Mutations in a nanobody designed against a Thermococcus barophilus nucleotidyl transferase domain protein

The target is the polymerase nucleotidyl transferase domain-containing protein of Thermococcus barophilus.

Target sequence: MKDYKKIAEEFGREVSKLLGDQLVKVILFGSVARGKERENSDIDVLIIVRDNSWKIQQDVSGIVLKYLIKYGVYISVKVVTEEEFEIMRDMHSSFYHEVFREGIRIA

Starting nanobody, numbered sequentially along the chain: QVQLVESGGGLVQPGGSLRLSCAASRSIAGVDFVGWYRQAPGKERESVASHIRGKPPIYADSVKGRFTISRDNAKNTVYLQMNSLKPEDTAVYYCTTVNFRLHEMSWGQGTQVTVSS

Structure prediction before any mutation:
Amino acid sequence: MKDYKKIAEEFGREVSKLLGDQLVKVILFGSVARGKERENSDIDVLIIVRDNSWKIQQDVSGIVLKYLIKYGVYISVKVVTEEEFEIMRDMHSSFYHEVFREGIRIA
Amino acid sequence: QVQLVESGGGLVQPGGSLRLSCAASRSIAGVDFVGWYRQAPGKERESVASHIRGKPPIYADSVKGRFTISRDNAKNTVYLQMNSLKPEDTAVYYCTTVNFRLHEMSWGQGTQVTVSS
Repeated sequence: MKDYKKIAEEFGREVSKLLGDQLVKVILFGSVARGKERENSDIDVLIIVRDNSWKIQQDVSGIVLKYLIKYGVYISVKVVTEEEFEIMRDMHSSFYHEVFREGIRIA
Repeated sequence: QVQLVESGGGLVQPGGSLRLSCAASRSIAGVDFVGWYRQAPGKERESVASHIRGKPPIYADSVKGRFTISRDNAKNTVYLQMNSLKPEDTAVYYCTTVNFRLHEMSWGQGTQVTVSS
């Protein structure tokens, strides 16, 4: 079985390098963050950015495709702005709760 | 959830051909990525062929010119045509699909390909 946490950390570094100052943080969540991943698990990642432009979306999609082709690992990414993430917090969404309680910052 | 079943593997002599099929339980018209991967005994799973909707297929260097990925959306099936087979192509072959909008990746259980004289 692949080392999914190591792959996630590599992905986080690559995202940080590509997005530069637009990146606020990258958070690993889901089964890999809980240490309960199984063979062929997705890697769930939240990317928080300052502005979610078309260029940001294209850059992130390019890296996701790179990992899918190279490793056969699907990194399931959600990209949100700081404002969107604060709205999720204020609404007490179950998604925000999962990320807050169990998420691991990887960039 | 998409179920994938590979078939078409078997024993073939070097230089032979096989066509692998990957039957999907639901429509694959909306699938963004299809891929074939293989795993030989004692080795890590490796990419063989990939197709991203709207782009040319991508192949591993070791199979380029010999293998062709394709799909038939009407039959919900992905194919891998393998020509000029070599003993080093011996592996279990897996297909996968990814729907980015649904955040869904599916894997088949694999089909054995053995290339031996």

All structures and effects described here come from computation, with no experimental measurement.

The first candidate changes N to Q at position 99 in the binder's CDR3, where N99 only grazes the target's Y74. Against the starting design, the first incumbent, the predicted binding outcome is a wash. Q99 makes no consistent contact, suggesting that this position contributes little. The incumbent stays.

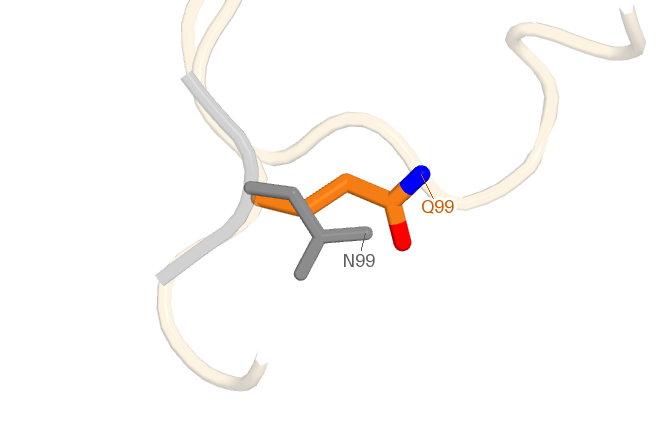
N to Q at position 99 has no target residue near enough to draw; close-ups show old side chains in gray, new ones in orange and target residues in blue. Here and below, any dashes link polar atoms that lie close in one sampled model; the text goes by what most predictions agree on, which may be fewer bonds.

The next candidate combines S to G at position 50 and I to V at 52, both in CDR2, with N to D at 99. I52 rests on the target's L65, while S50 and N99 brush its I69 and Y74, respectively. This binder is predicted to be comparable to the incumbent and is not adopted. V52 still reaches L65, and G50 and D99 give up only marginal contacts, which probably explains the tolerance.

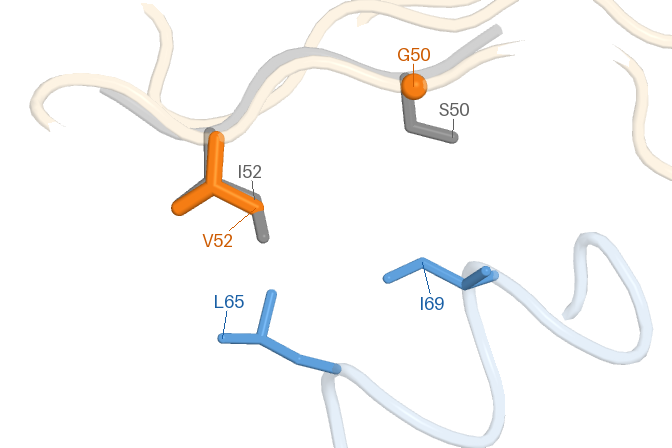
I to V at position 52 and S to G at 50, with target L65 and I69.

Another candidate changes F to W at position 100 in CDR3, where the phenyl ring lies against the target's L65, L68 and Y74. Predicted affinity is greatly diminished. The complex cannot be modelled reliably, but the larger indole may not fit between the target's helix and Y74.

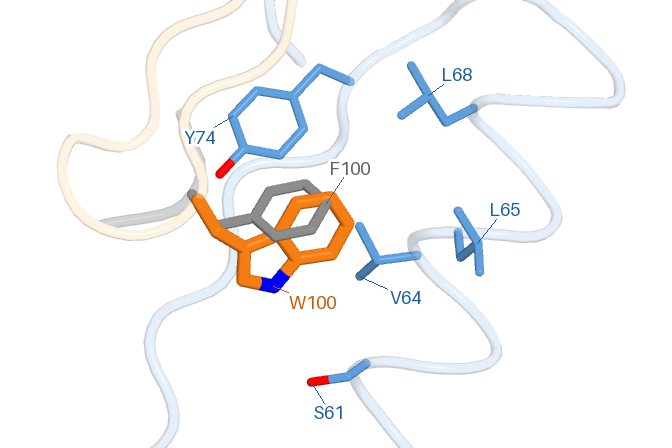
F to W at position 100, with target S61, V64, L65, L68 and Y74.

V to F at position 98 alters a CDR3 residue that sits against the target's L68 and Y74. The computed outcome is a large loss relative to the incumbent. No dependable binding arrangement emerges, and crowding by the ring is a plausible cause.

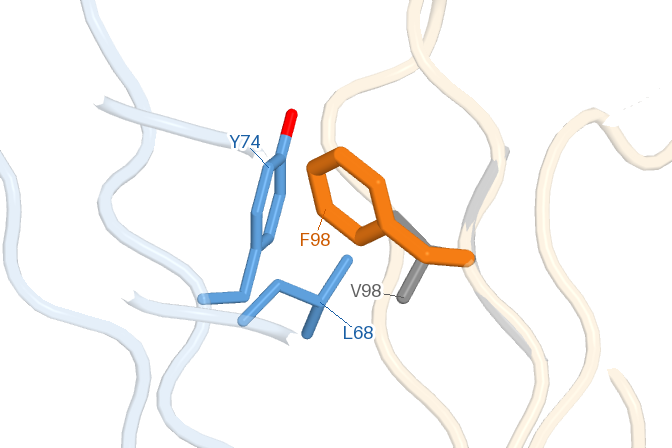
V to F at position 98, overlaid on the earlier design's pose, with target L68 and Y74.

H to L at position 103 replaces the CDR3 side chain that hydrogen bonds to S76 on a target strand. This binder is predicted to be far weaker than the incumbent. Its placement is uncertain, but a leucine side chain cannot form that bond, which may account for part of the loss.

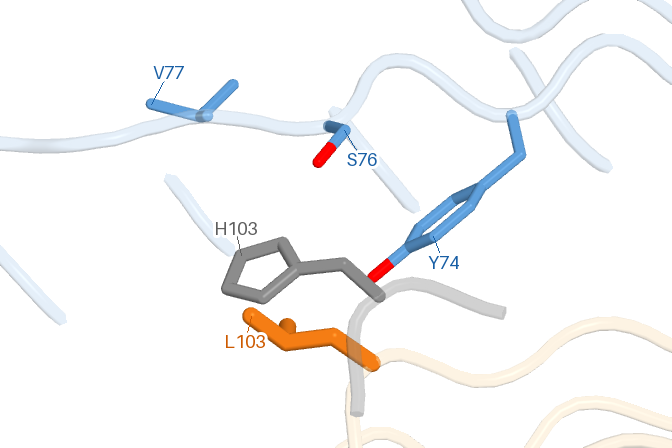
H to L at position 103, with target Y74, S76 and V77.

F to S at position 100 puts a small polar group in place of the ring that meets the target's L65, L68 and Y74. Modelled affinity falls sharply, and the binder finds no clear position. Serine presumably leaves this hydrophobic patch uncovered.

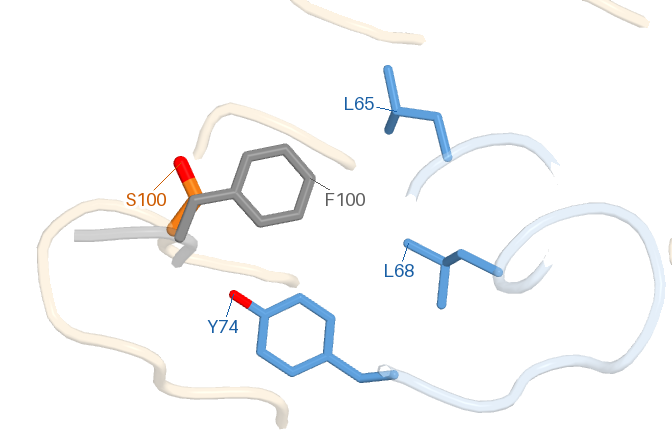
F to S at position 100, with target L65, L68 and Y74.

One candidate joins K to I at position 55 in CDR2, V to L at 98 and H to N at 103. K55 skims the target's L65, V98 contacts L68 and Y74, and H103 bonds to S76. The predicted outcome is a loss, and the incumbent stays. With three mutations and no trustworthy model of the complex, the cause cannot be assigned.

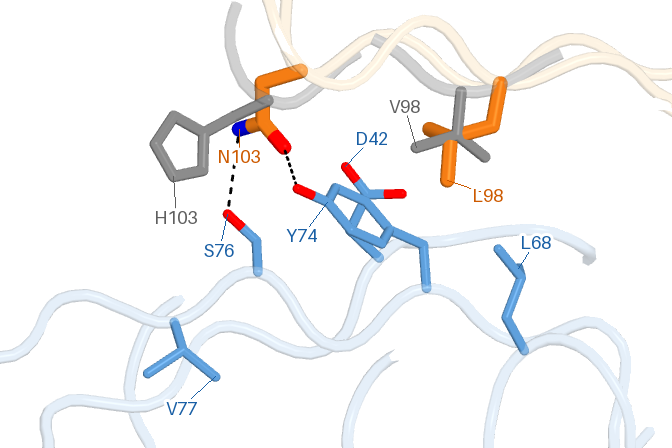
H to N at position 103 and V to L at 98, with target D42, L68, Y74, S76 and V77.

V to I at position 98 adds one methylene group to the side chain facing the target's L68 and Y74. The binder is expected to be much weaker than the incumbent. Its docking is unresolved, but together with the phenylalanine result this suggests little spare room around V98.

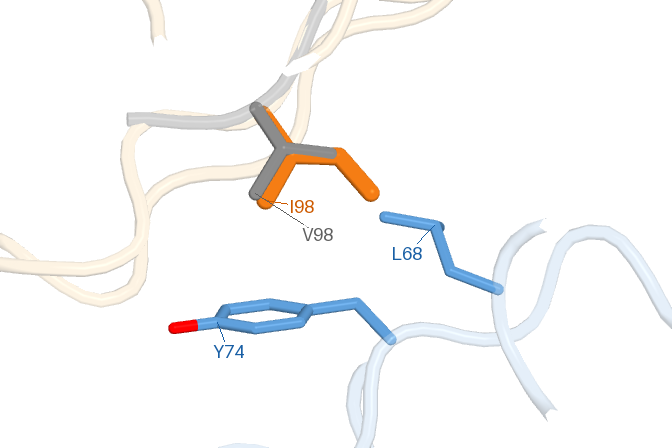
V to I at position 98, overlaid on the earlier design's pose, with target L68 and Y74.

The next candidate carries V to T at position 98, F to L at 100 and H to N at 103. The original residues share the target's L65, L68, Y74 and S76 among them. Predicted affinity is diminished. T98 keeps the valine's contacts, L100 exchanges L68 for S61, and N103 hydrogen bonds to both Y74 and S76. Elsewhere, the binder's I52 reaches I69, but M105 loses L68 and W107 loses G72. Poorer coverage of L68 may outweigh the added bonding, though no single mutation can be blamed.

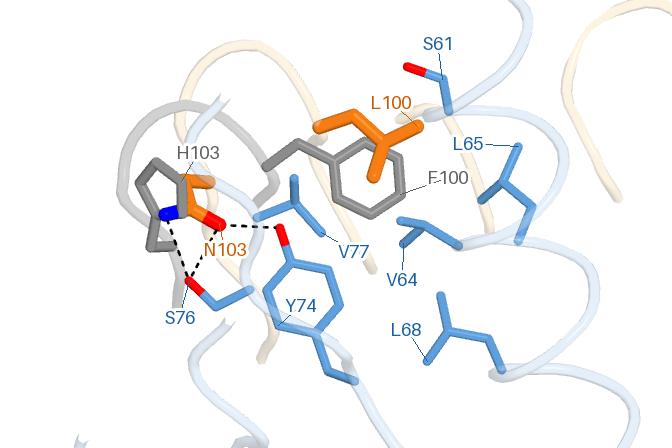
F to L at position 100 and H to N at 103, with target S61, V64, L65, L68, Y74, S76 and V77.

F to Y at position 100 adds a hydroxyl to the ring beside the target's L65, L68 and Y74. The computed result is a large loss, with no settled binding geometry. The hydroxyl may lack room or a polar partner.

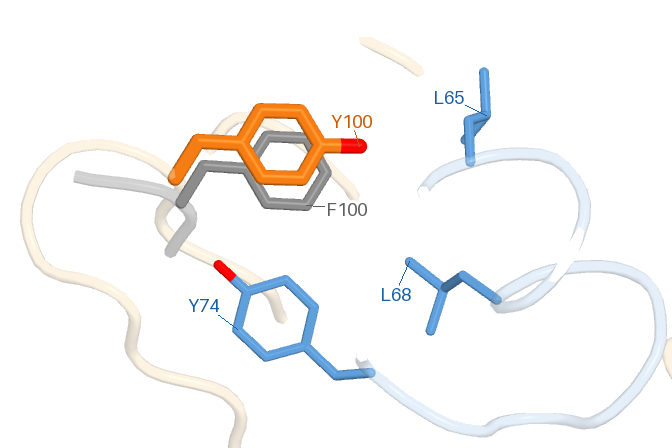
F to Y at position 100, with target L65, L68 and Y74.

F to I at position 100 offers the target's L65, L68 and Y74 a branched aliphatic side chain. This binder is predicted to be weaker than the incumbent, and its orientation remains doubtful. Taken with the other replacements, this suggests that the site depends on the shape of phenylalanine as well as its hydrophobicity.

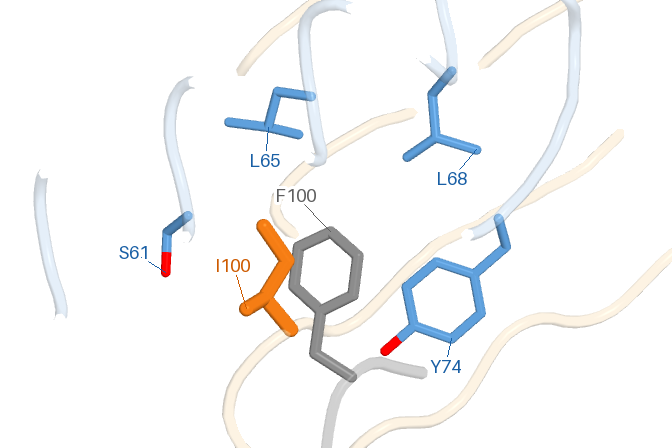
F to I at position 100, with target S61, L65, L68 and Y74.

M to Q at position 105 changes a CDR3 residue lying against the target's L68 and Y74. Predicted affinity improves, and this candidate becomes the incumbent. Q105 gives up L68, stays against Y74 and hydrogen bonds to the backbone of G72 and Y74. The binder's R45 also gains a backbone hydrogen bond with the target's K2. The amide probably helps by pairing with loop backbone groups that methionine leaves unsatisfied.

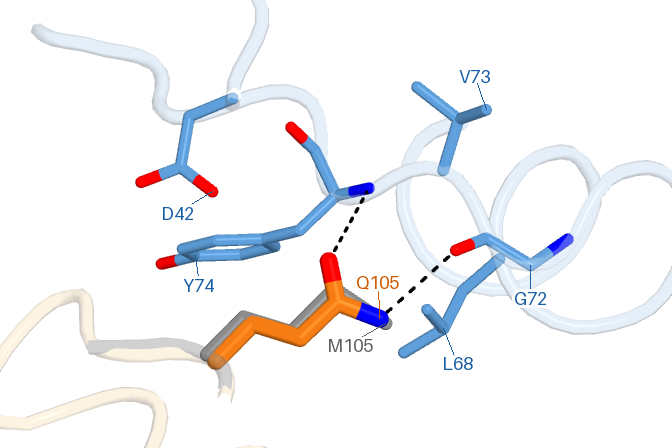
M to Q at position 105, with target D42, L68, G72, V73 and Y74.

The following candidate combines F to I at position 33 in CDR1, S to F at 50 and I to L at 52. In the incumbent, F33 covers the target's L65, L68 and I69, S50 scarcely reaches I69, and I52 meets L65. The predicted outcome is a gain, and all three mutations are carried forward. I33 keeps L65 and L68, F50 spans L65 and I69, and L52 touches S61 and L65. The binder's S47 and I58 now also lean on I69. R45 loses its salt bridge to the target's E39 and its hydrogen bonds to N40 and K2, and sits near the like charge of K2. Fuller burial of the hydrophobic helix face appears to outweigh these costs, although the credit belongs to the set.

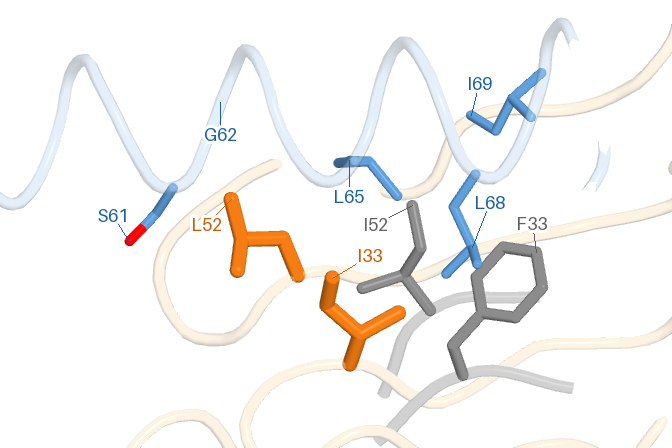
F to I at position 33 and I to L at 52, with target S61, G62, L65, L68 and I69.

Another candidate makes F to S at position 50, L to V at 52 and H to N at 103. F50 and L52 together cover the target's S61, L65 and I69, and H103 bonds to S76. The binder is predicted to be far weaker than the new incumbent, and no credible complex is obtained. The smaller CDR2 side chains may uncover the helix, but N103 could also contribute.

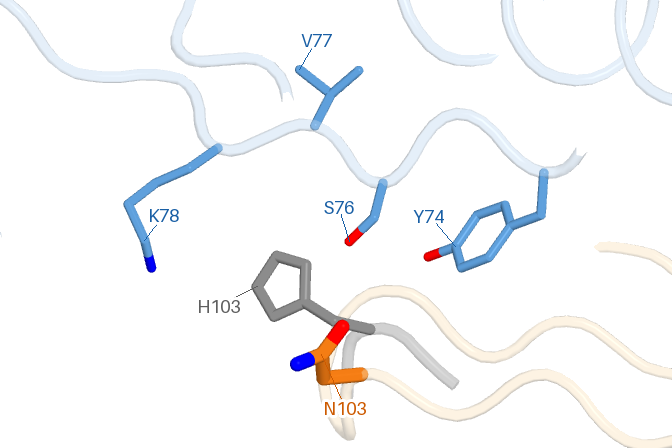
H to N at position 103, overlaid on the earlier design's pose, with target Y74, S76, V77 and K78.

L to S at position 52, I to L at 58 and F to N at 100 are tested together. In the incumbent, L52 touches the target's S61 and L65, I58 touches I69, and F100 now lies against S61 and V64. Modelled affinity is greatly diminished. S52 only brushes L65, and N100 has just glancing contact with S61, V64 and Y74. L58 reaches both L65 and I69, H103 meets the target's K78, and R45 is no longer near K2. These apparent benefits probably cannot offset the hydrophobic contact lost at 52 and 100.

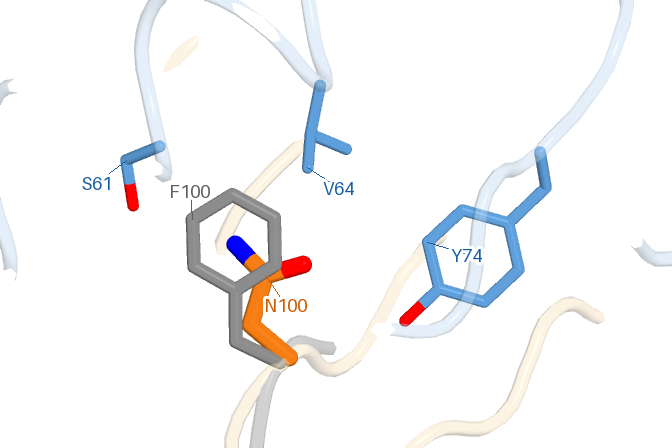
F to N at position 100, with target S61, V64 and Y74.

L to P at position 52 replaces the side chain resting on the target's S61 and L65. The predicted outcome is a large loss against the incumbent. The binding mode is indeterminate; proline has less reach and may also distort the CDR2 backbone.

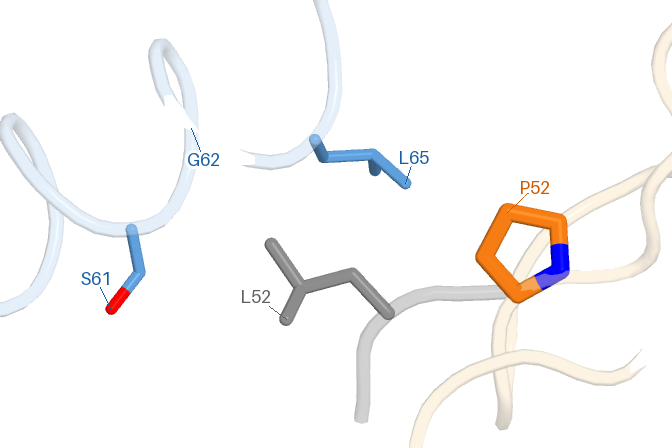
L to P at position 52, with target S61, G62 and L65.

I to F at position 33, L to I at 52 and Q to M at 105 restore three starting residues while keeping F50. In the incumbent, I33 contacts the target's L65 and L68, L52 contacts S61 and L65, and Q105 lies against Y74. This binder is expected to be much weaker. F33 touches the same residues as I33, I52 loses S61, and M105 regains L68. F100 returns to L68 and Y74 and R45 bonds to N40 again, but F50 loses L65, and S47 and I58 no longer lean on I69. F50 alone is therefore insufficient, and may need suitable neighbours to settle onto the helix.

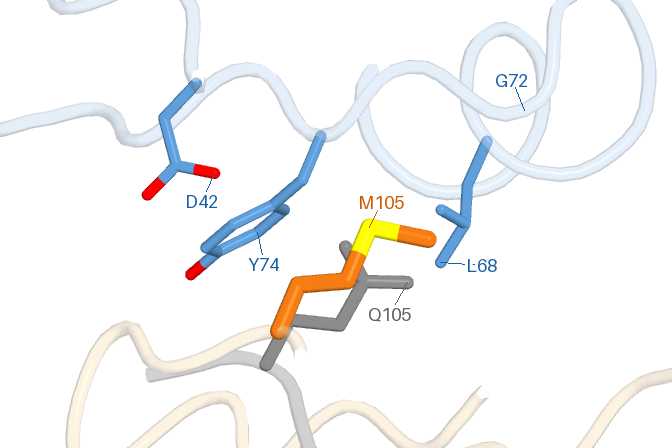
Q to M at position 105, with target D42, L68, G72 and Y74.

The best design overall carries I33, F50, L52 and Q105. Its interface is modelled with confidence, and it is predicted to bind far better than the starting nanobody.

Final sequence: QVQLVESGGGLVQPGGSLRLSCAASRSIAGVDIVGWYRQAPGKERESVAFHLRGKPPIYADSVKGRFTISRDNAKNTVYLQMNSLKPEDTAVYYCTTVNFRLHEQSWGQGTQVTVSS

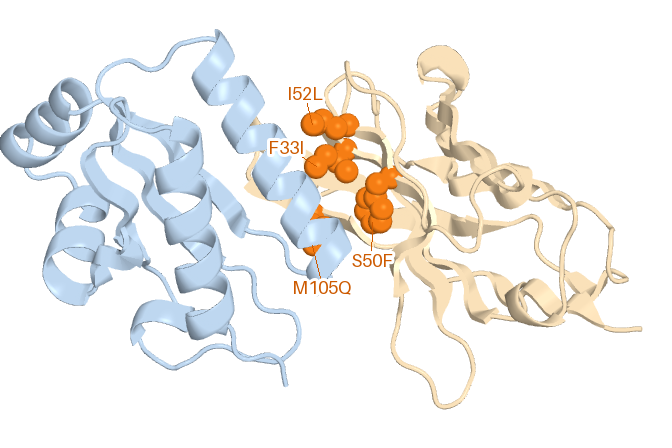
The final complex, with the target in pale blue, the binder in pale orange and side chains that differ from the start as orange spheres.

The predictions favor close hydrophobic coverage of the target helix, especially L65, L68 and I69. Binder residues I33, F50 and L52 supply this as a group, supported by I58. In the framework, Y37 and S47 hydrogen bond to the backbone of the target's L68 and I69. The salt bridge from the binder's R45 appears dispensable, and position 99 tolerates the polar replacements tested.

In CDR3, the predictions favor a compact valine at 98 against the target's L68 and Y74, phenylalanine at 100 against the helix, and histidine at 103 bonding to S76. Glutamine is preferred to methionine at 105 beside Y74, although its backbone hydrogen bonds are not evident in the final model. They argue against enlarging V98, replacing F100 even with close relatives, placing leucine at 103 or proline at 52, and combining mutations that strip hydrophobic contact from the helix.